# A nanobody against YlqD, swap by swap

The starting design is a 117-residue nanobody (VHH) modelled against YlqD from Halalkalibacter, whose sequence here may cover just one domain. Every structure and binding outcome below comes from prediction, not experiment.

Target: MKVIRSITVKYIVTEQKKAEIIAQFEQNLLQTKREIEQLTFQLHKALHDAAEHQHYRIKERFQKDLTIREDKLKNIAFQINQAESLTIGMEIEGEKVDSILEVEIGQPWSNLNQPAEIIVKDGIIQEIREGR

Starting nanobody: QVQLQESGGGLVQPGGSLRLSCAASGSTSGIFTMGWYRQAPGKQRELVAAITRGGNTIYADSVKGRFTISRDNAKNTVYLQMNSLKPEDTAVYYCTATDLLTQNQYWGQGTQVTVSS

Numbering runs sequentially along each chain, not by an antibody scheme.

The nanobody lies across target helices and neighbouring strands. CDR2 covers target Phe78 and Gln82. In CDR1, Phe32 rests on the same helix and Ser29 reaches target Glu93. CDR3 sets Leu100 and Leu101 against a hydrophobic patch that includes target Tyr11, Ile21 and Ile92.

Each trial swaps nanobody residues in the template, meaning the best design so far.

## CDR2 on the helix face

Trial 1. What happens with Thr52→Ser and Ile58→Gln together? Both old residues pack on target Phe78, and Thr52 also touches target Gln82.

Result: The pair is predicted to improve binding and becomes the template. Ser52 hydrogen-bonds to target Gln82, Gln58 still covers Phe78, and nanobody Thr98 gains a hydrogen bond to target Asn75. Serine may aim its hydroxyl more freely than threonine, but this trial cannot separate the swaps.

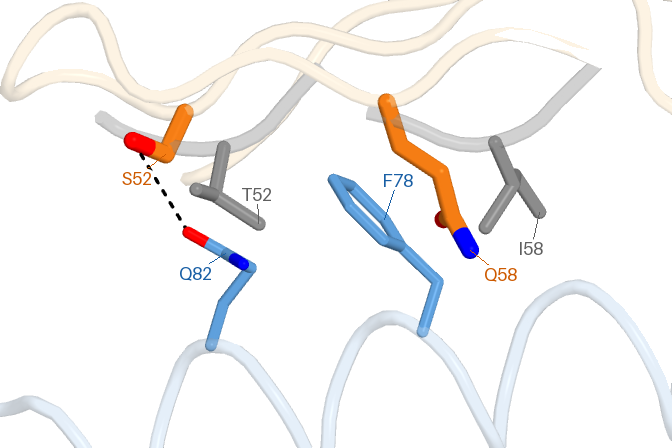
Thr52→Ser and Ile58→Gln beside target Phe78 and Gln82, with old side chains gray, new ones orange and target residues blue. Dashes in these pictures mark polar contacts in a single prediction; the text counts only contacts that most of the models share.

Trial 2. What does Ser52→Val do, where the serine packs on target Gln82 and hydrogen-bonds to it?

Result: Predicted binding is reduced, so Ser52 stays. Valine still touches Gln82 but has no hydroxyl to bond with it, and the Thr98 bond to target Asn75 also goes. Like threonine, valine branches near the backbone and may fit less easily.

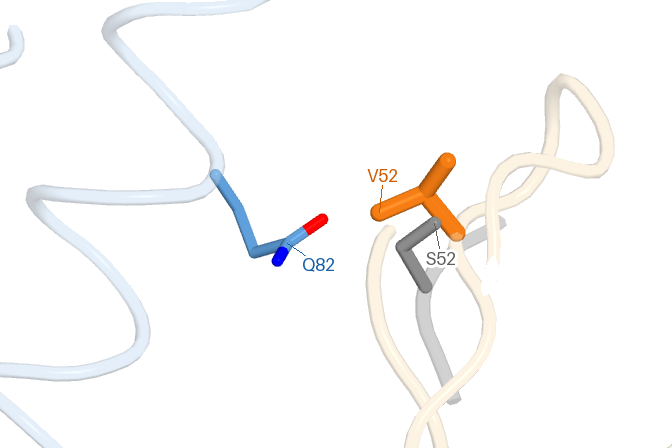
Ser52→Val beside target Gln82.

Trial 3. Does Thr57→Ser matter, given that the threonine has no consistent target contact?

Result: Predicted binding is improved, and Ser57 joins the template. It only grazes target Phe78. Elsewhere, nanobody Phe32 gains packing on target Phe25 and Gln79, and Gln44 on target Ile68, while Arg45 loses its salt bridge to target Asp71 and Thr98 its bond to Asn75. The local contact does not explain the gain; the nanobody may settle differently.

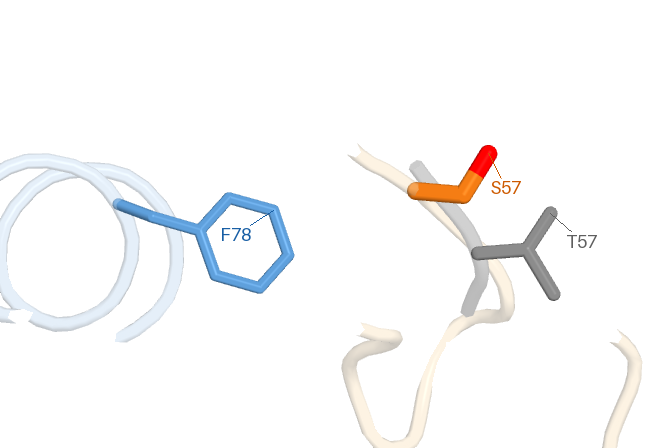
Thr57→Ser near target Phe78.

## CDR1 and CDR2 around target Gln82

Trial 4. How do Ser27→Ala and Phe32→Trp fare together? Ser27 hydrogen-bonds to target Glu93, and Phe32 nestles among target Phe25, Gln79, Gln82, Ala83 and Leu86.

Result: The swaps are predicted to impair binding severely and are dropped. Ala27 loses the bond, and Trp32 touches only target Leu86 and Met90. Framework Leu47 also leaves target Asp71. The larger ring may not fit the hollow, though either swap could be responsible.

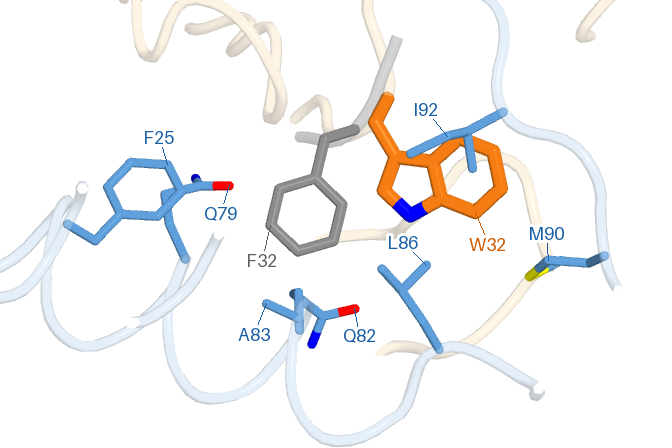
Phe32→Trp with target Phe25, Gln79, Gln82, Ala83, Leu86 and Met90.

Trial 5. What about Ser52→Met? The serine packs on target Phe78 and Gln82, hydrogen-bonding to the latter.

Result: Predicted binding is greatly reduced, and the template stands. Methionine touches both residues without the hydrogen bond, while nanobody Phe32 loses target Phe25, Gln79 and Ala83. A long side chain here probably pushes neighbouring CDR1 out of its seat.

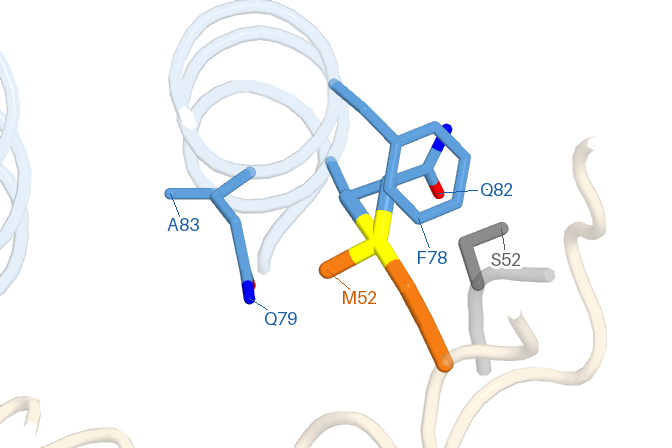
Ser52→Met with target Phe78, Gln79, Gln82 and Ala83.

Trial 6. What follows from Phe32→His with Ser57→Val? Phe32 fills the hollow between target Phe25 and Leu86, while Ser57 brushes target Phe78.

Result: This pair is predicted to impair binding sharply and is not kept. His32 retains only target Gln82 and Leu86, and Val57 still just brushes Phe78. Nanobody Asn56 and Leu47 lose their hydrogen bonds to target Gln82 and Asp71. A smaller, more polar ring may fill the hollow poorly, but Val57 could contribute too.

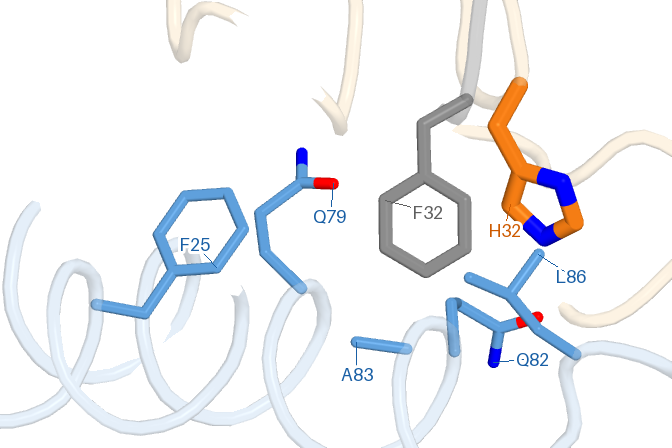
Phe32→His with target Phe25, Gln79, Gln82, Ala83 and Leu86.

Trial 7. What does Phe32→Gln do alone, replacing the ring that packs on target Phe25, Gln79, Gln82, Ala83 and Leu86?

Result: Predicted binding is greatly reduced, so Phe32 remains. The model finds no reliable placement, leaving the new contacts unknown. Together with the tryptophan and histidine trials, this suggests that the hollow favors a nonpolar ring of phenylalanine's size.

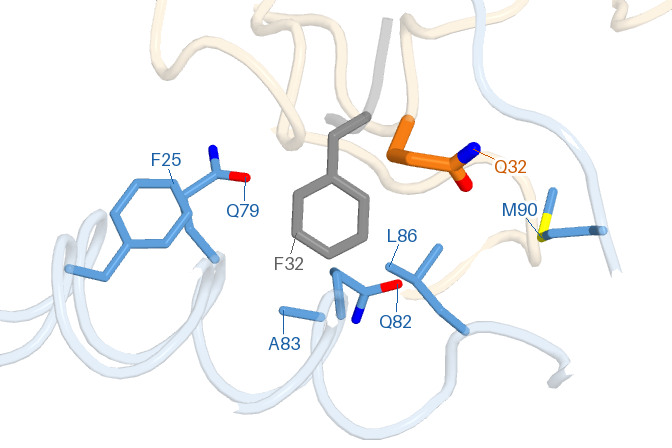
Phe32→Gln with target Phe25, Gln79, Gln82, Ala83 and Leu86.

## The target's strands and adjoining loop

Trial 8. How does Leu101→Val fare in CDR3, where the leucine lies on target Tyr11 and Ile92?

Result: Predicted binding is essentially unchanged, and the template keeps Leu101. Valine holds both contacts and adds target Gly94. A shorter hydrophobic side chain apparently covers this patch about as well.

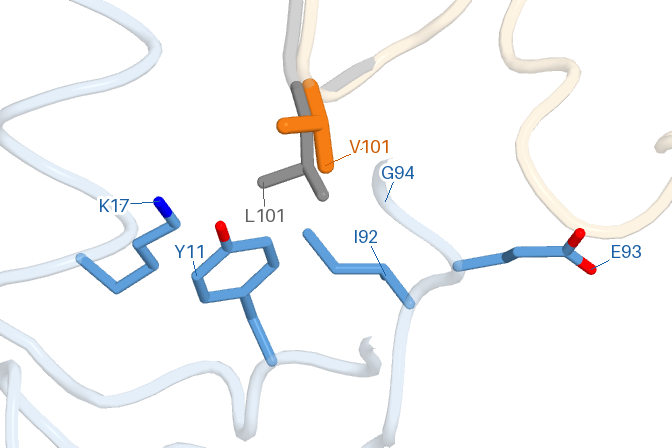
Leu101→Val with target Tyr11, Ile92 and Gly94.

Trial 9. What does Gly54→Tyr do in CDR2, where the glycine makes no lasting target contact?

Result: The swap is predicted to improve binding and enters the template. Tyr54 packs on target Ser85 and hydrogen-bonds to the backbone of Ser85 and Leu86, where the helix ends. That reach may help, though replacing a flexible glycine could also steady CDR2.

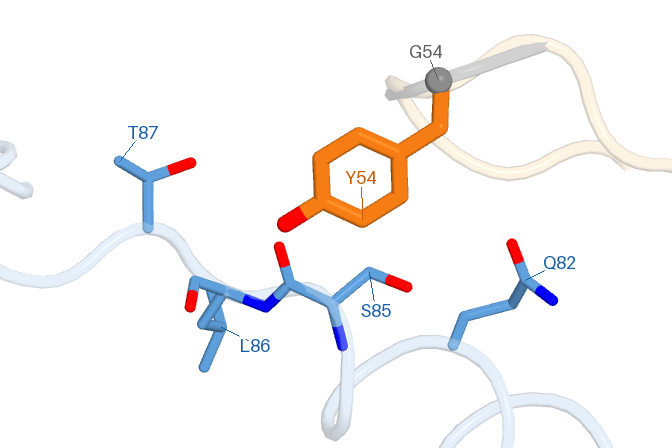
Gly54→Tyr with target Gln82, Ser85, Leu86 and Thr87.

Trial 10. What is the effect of Ser29→Phe? The serine packs on target Glu93 and hydrogen-bonds to it.

Result: Predicted binding is reduced by a wide margin, so Ser29 stays. Phenylalanine touches Glu93 but cannot donate a side-chain hydrogen bond. Far away, framework Gln44 and Leu47 lose target Lys64 and Asp71. A bulky, nonpolar ring beside the carboxylate may tilt the whole nanobody.

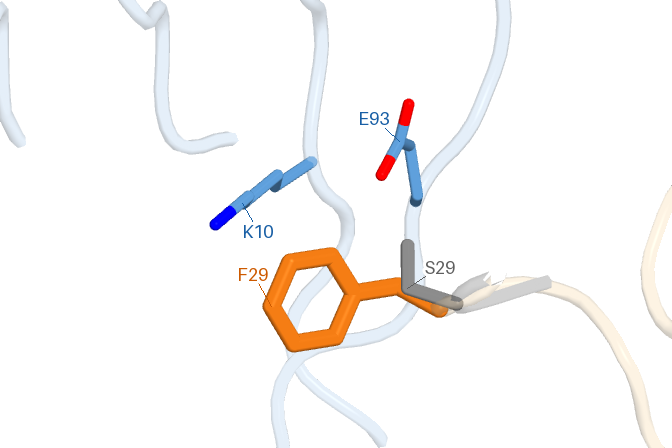
Ser29→Phe with target Lys10 and Glu93.

Trial 11. And Gly30→Ala, where the glycine only skims target Glu93?

Result: Predicted binding stays about level, and the swap is not adopted. Alanine lightly touches target Ile92 and Glu93, and nanobody Ser27 gains a hydrogen bond to Glu93. There seems to be room for a methyl group, with little to gain.

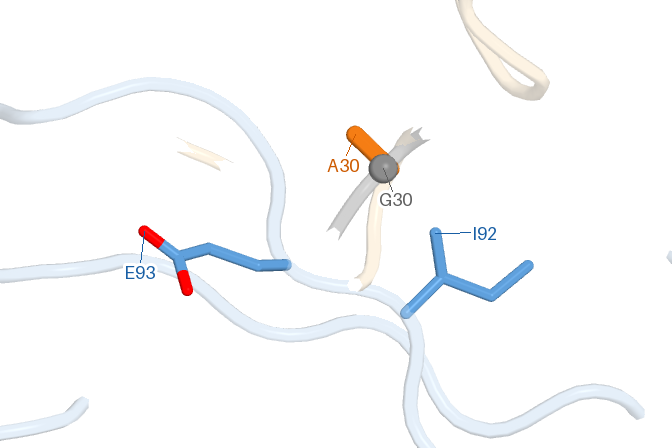
Gly30→Ala beside target Ile92 and Glu93.

Trial 12. Does Leu101→Ile make a difference where the leucine meets target Tyr11 and Ile92?

Result: Predicted binding is much the same, and Leu101 is retained. Isoleucine touches the same residues. As with valine, hydrophobic character seems to matter more than exact shape.

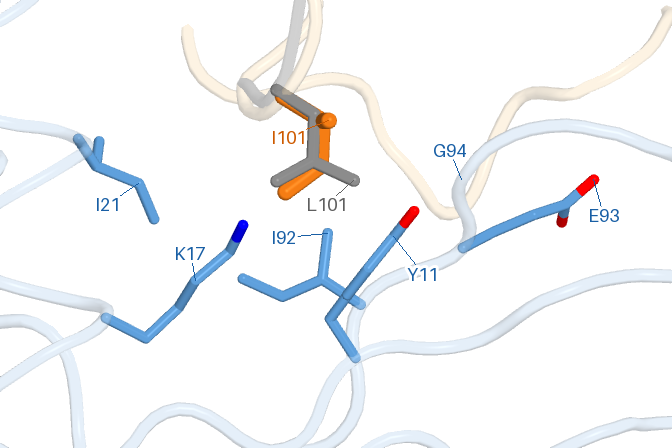
Leu101→Ile with target Tyr11, Ile21 and Ile92.

## The edges of CDR2 and CDR3

Trial 13. What happens when Gln58→Ile restores the starting residue? The glutamine now packs on target Phe78 and hydrogen-bonds to target Asn75.

Result: The reversal is predicted to leave binding about the same, and Gln58 stays. Isoleucine keeps the packing without the bond, which therefore seems dispensable. This points to Ser52 as the likelier source of the gain in trial 1, although the template has since changed.

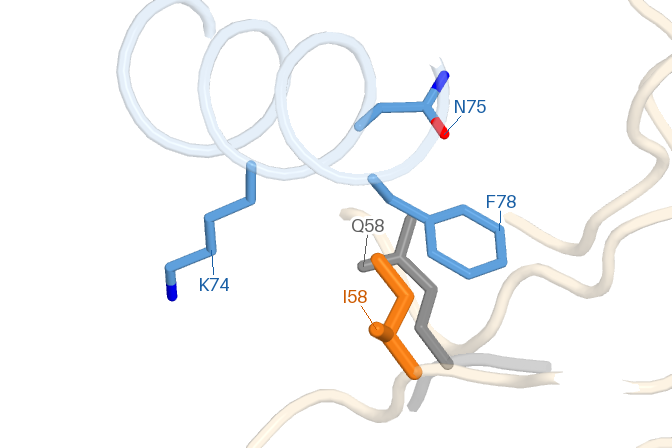
Gln58→Ile with target Lys74, Asn75 and Phe78.

Trial 14. How do Tyr54→Glu and Gln58→Tyr behave together? Tyr54 bonds to the backbone of target Ser85 and Leu86, and Gln58 contacts target Asn75 and Phe78.

Result: Predicted binding is roughly unchanged, as is the template. Glu54 has no stable target contact, while Tyr58 packs on Phe78 without bonding to Asn75. Nanobody Leu47 gains contact with Asn75, and Ser52 loses Phe78. Tyr58 may offset a loss at 54, or the Tyr54 bonds may matter less than simply replacing glycine.

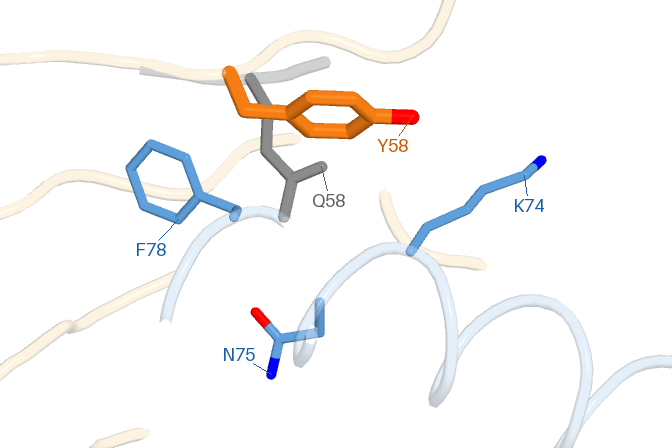
Gln58→Tyr with target Lys74, Asn75 and Phe78.

Trial 15. What does Asp99→Thr do in CDR3, where the aspartate has no regular target partner?

Result: Predicted binding shows no clear change, so Asp99 stays. Threonine finds no partner either, though framework Gln44 picks up target Thr67. The charge at 99 probably matters little to this interface.

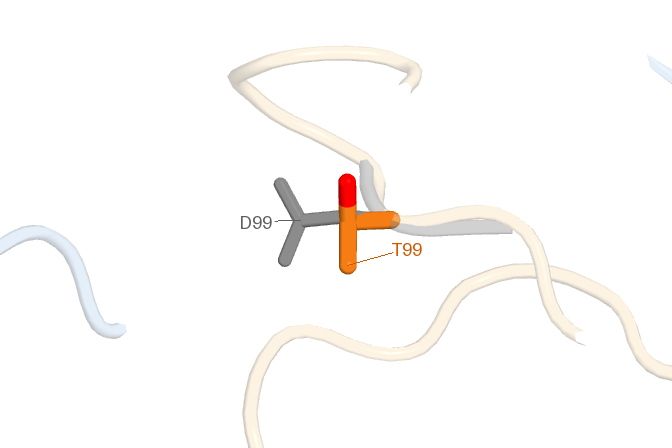
Asp99→Thr, with no target residue close enough to draw.

## The whole interface

The best design is the template from trial 9, carrying Thr52→Ser, Gly54→Tyr, Thr57→Ser and Ile58→Gln. Its predicted binding is greatly improved over the start, and its modelled interface is moderately confident.

Best nanobody: QVQLQESGGGLVQPGGSLRLSCAASGSTSGIFTMGWYRQAPGKQRELVAAISRYGNSQYADSVKGRFTISRDNAKNTVYLQMNSLKPEDTAVYYCTATDLLTQNQYWGQGTQVTVSS

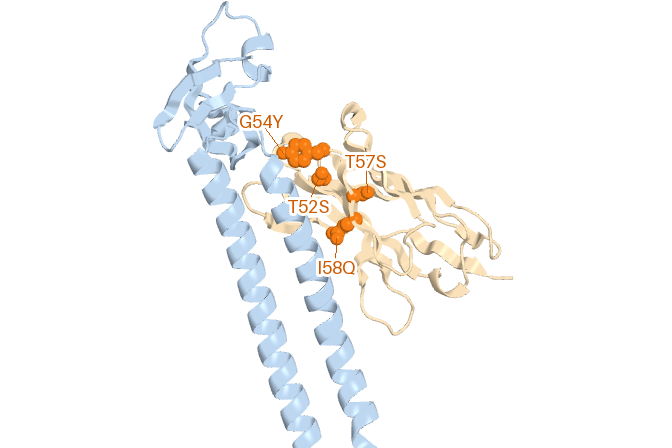
The whole final complex, with the target pale blue, the nanobody pale orange and side chains that differ from the start as orange spheres.

The predictions favor phenylalanine at nanobody position 32, in the hollow by target Phe25 and Ala83, and small hydroxyl-bearing serines at 52 and 29, facing target Gln82 and Glu93. They also favor serine over threonine at 57, for unclear reasons, and tyrosine over glycine at 54.

Position 58 covers target Phe78 with glutamine, isoleucine or, in a paired swap, tyrosine. Position 101 accepts leucine, isoleucine or valine against target Tyr11 and Ile92. Nanobody Leu100, Gln103 and framework Gln44 and Leu47 also contact the target, but are untested.

The predictions argue against bulky or nonpolar replacements for Ser29 and Ser52, and against trading Phe32 for a polar residue or, less certainly, a larger ring.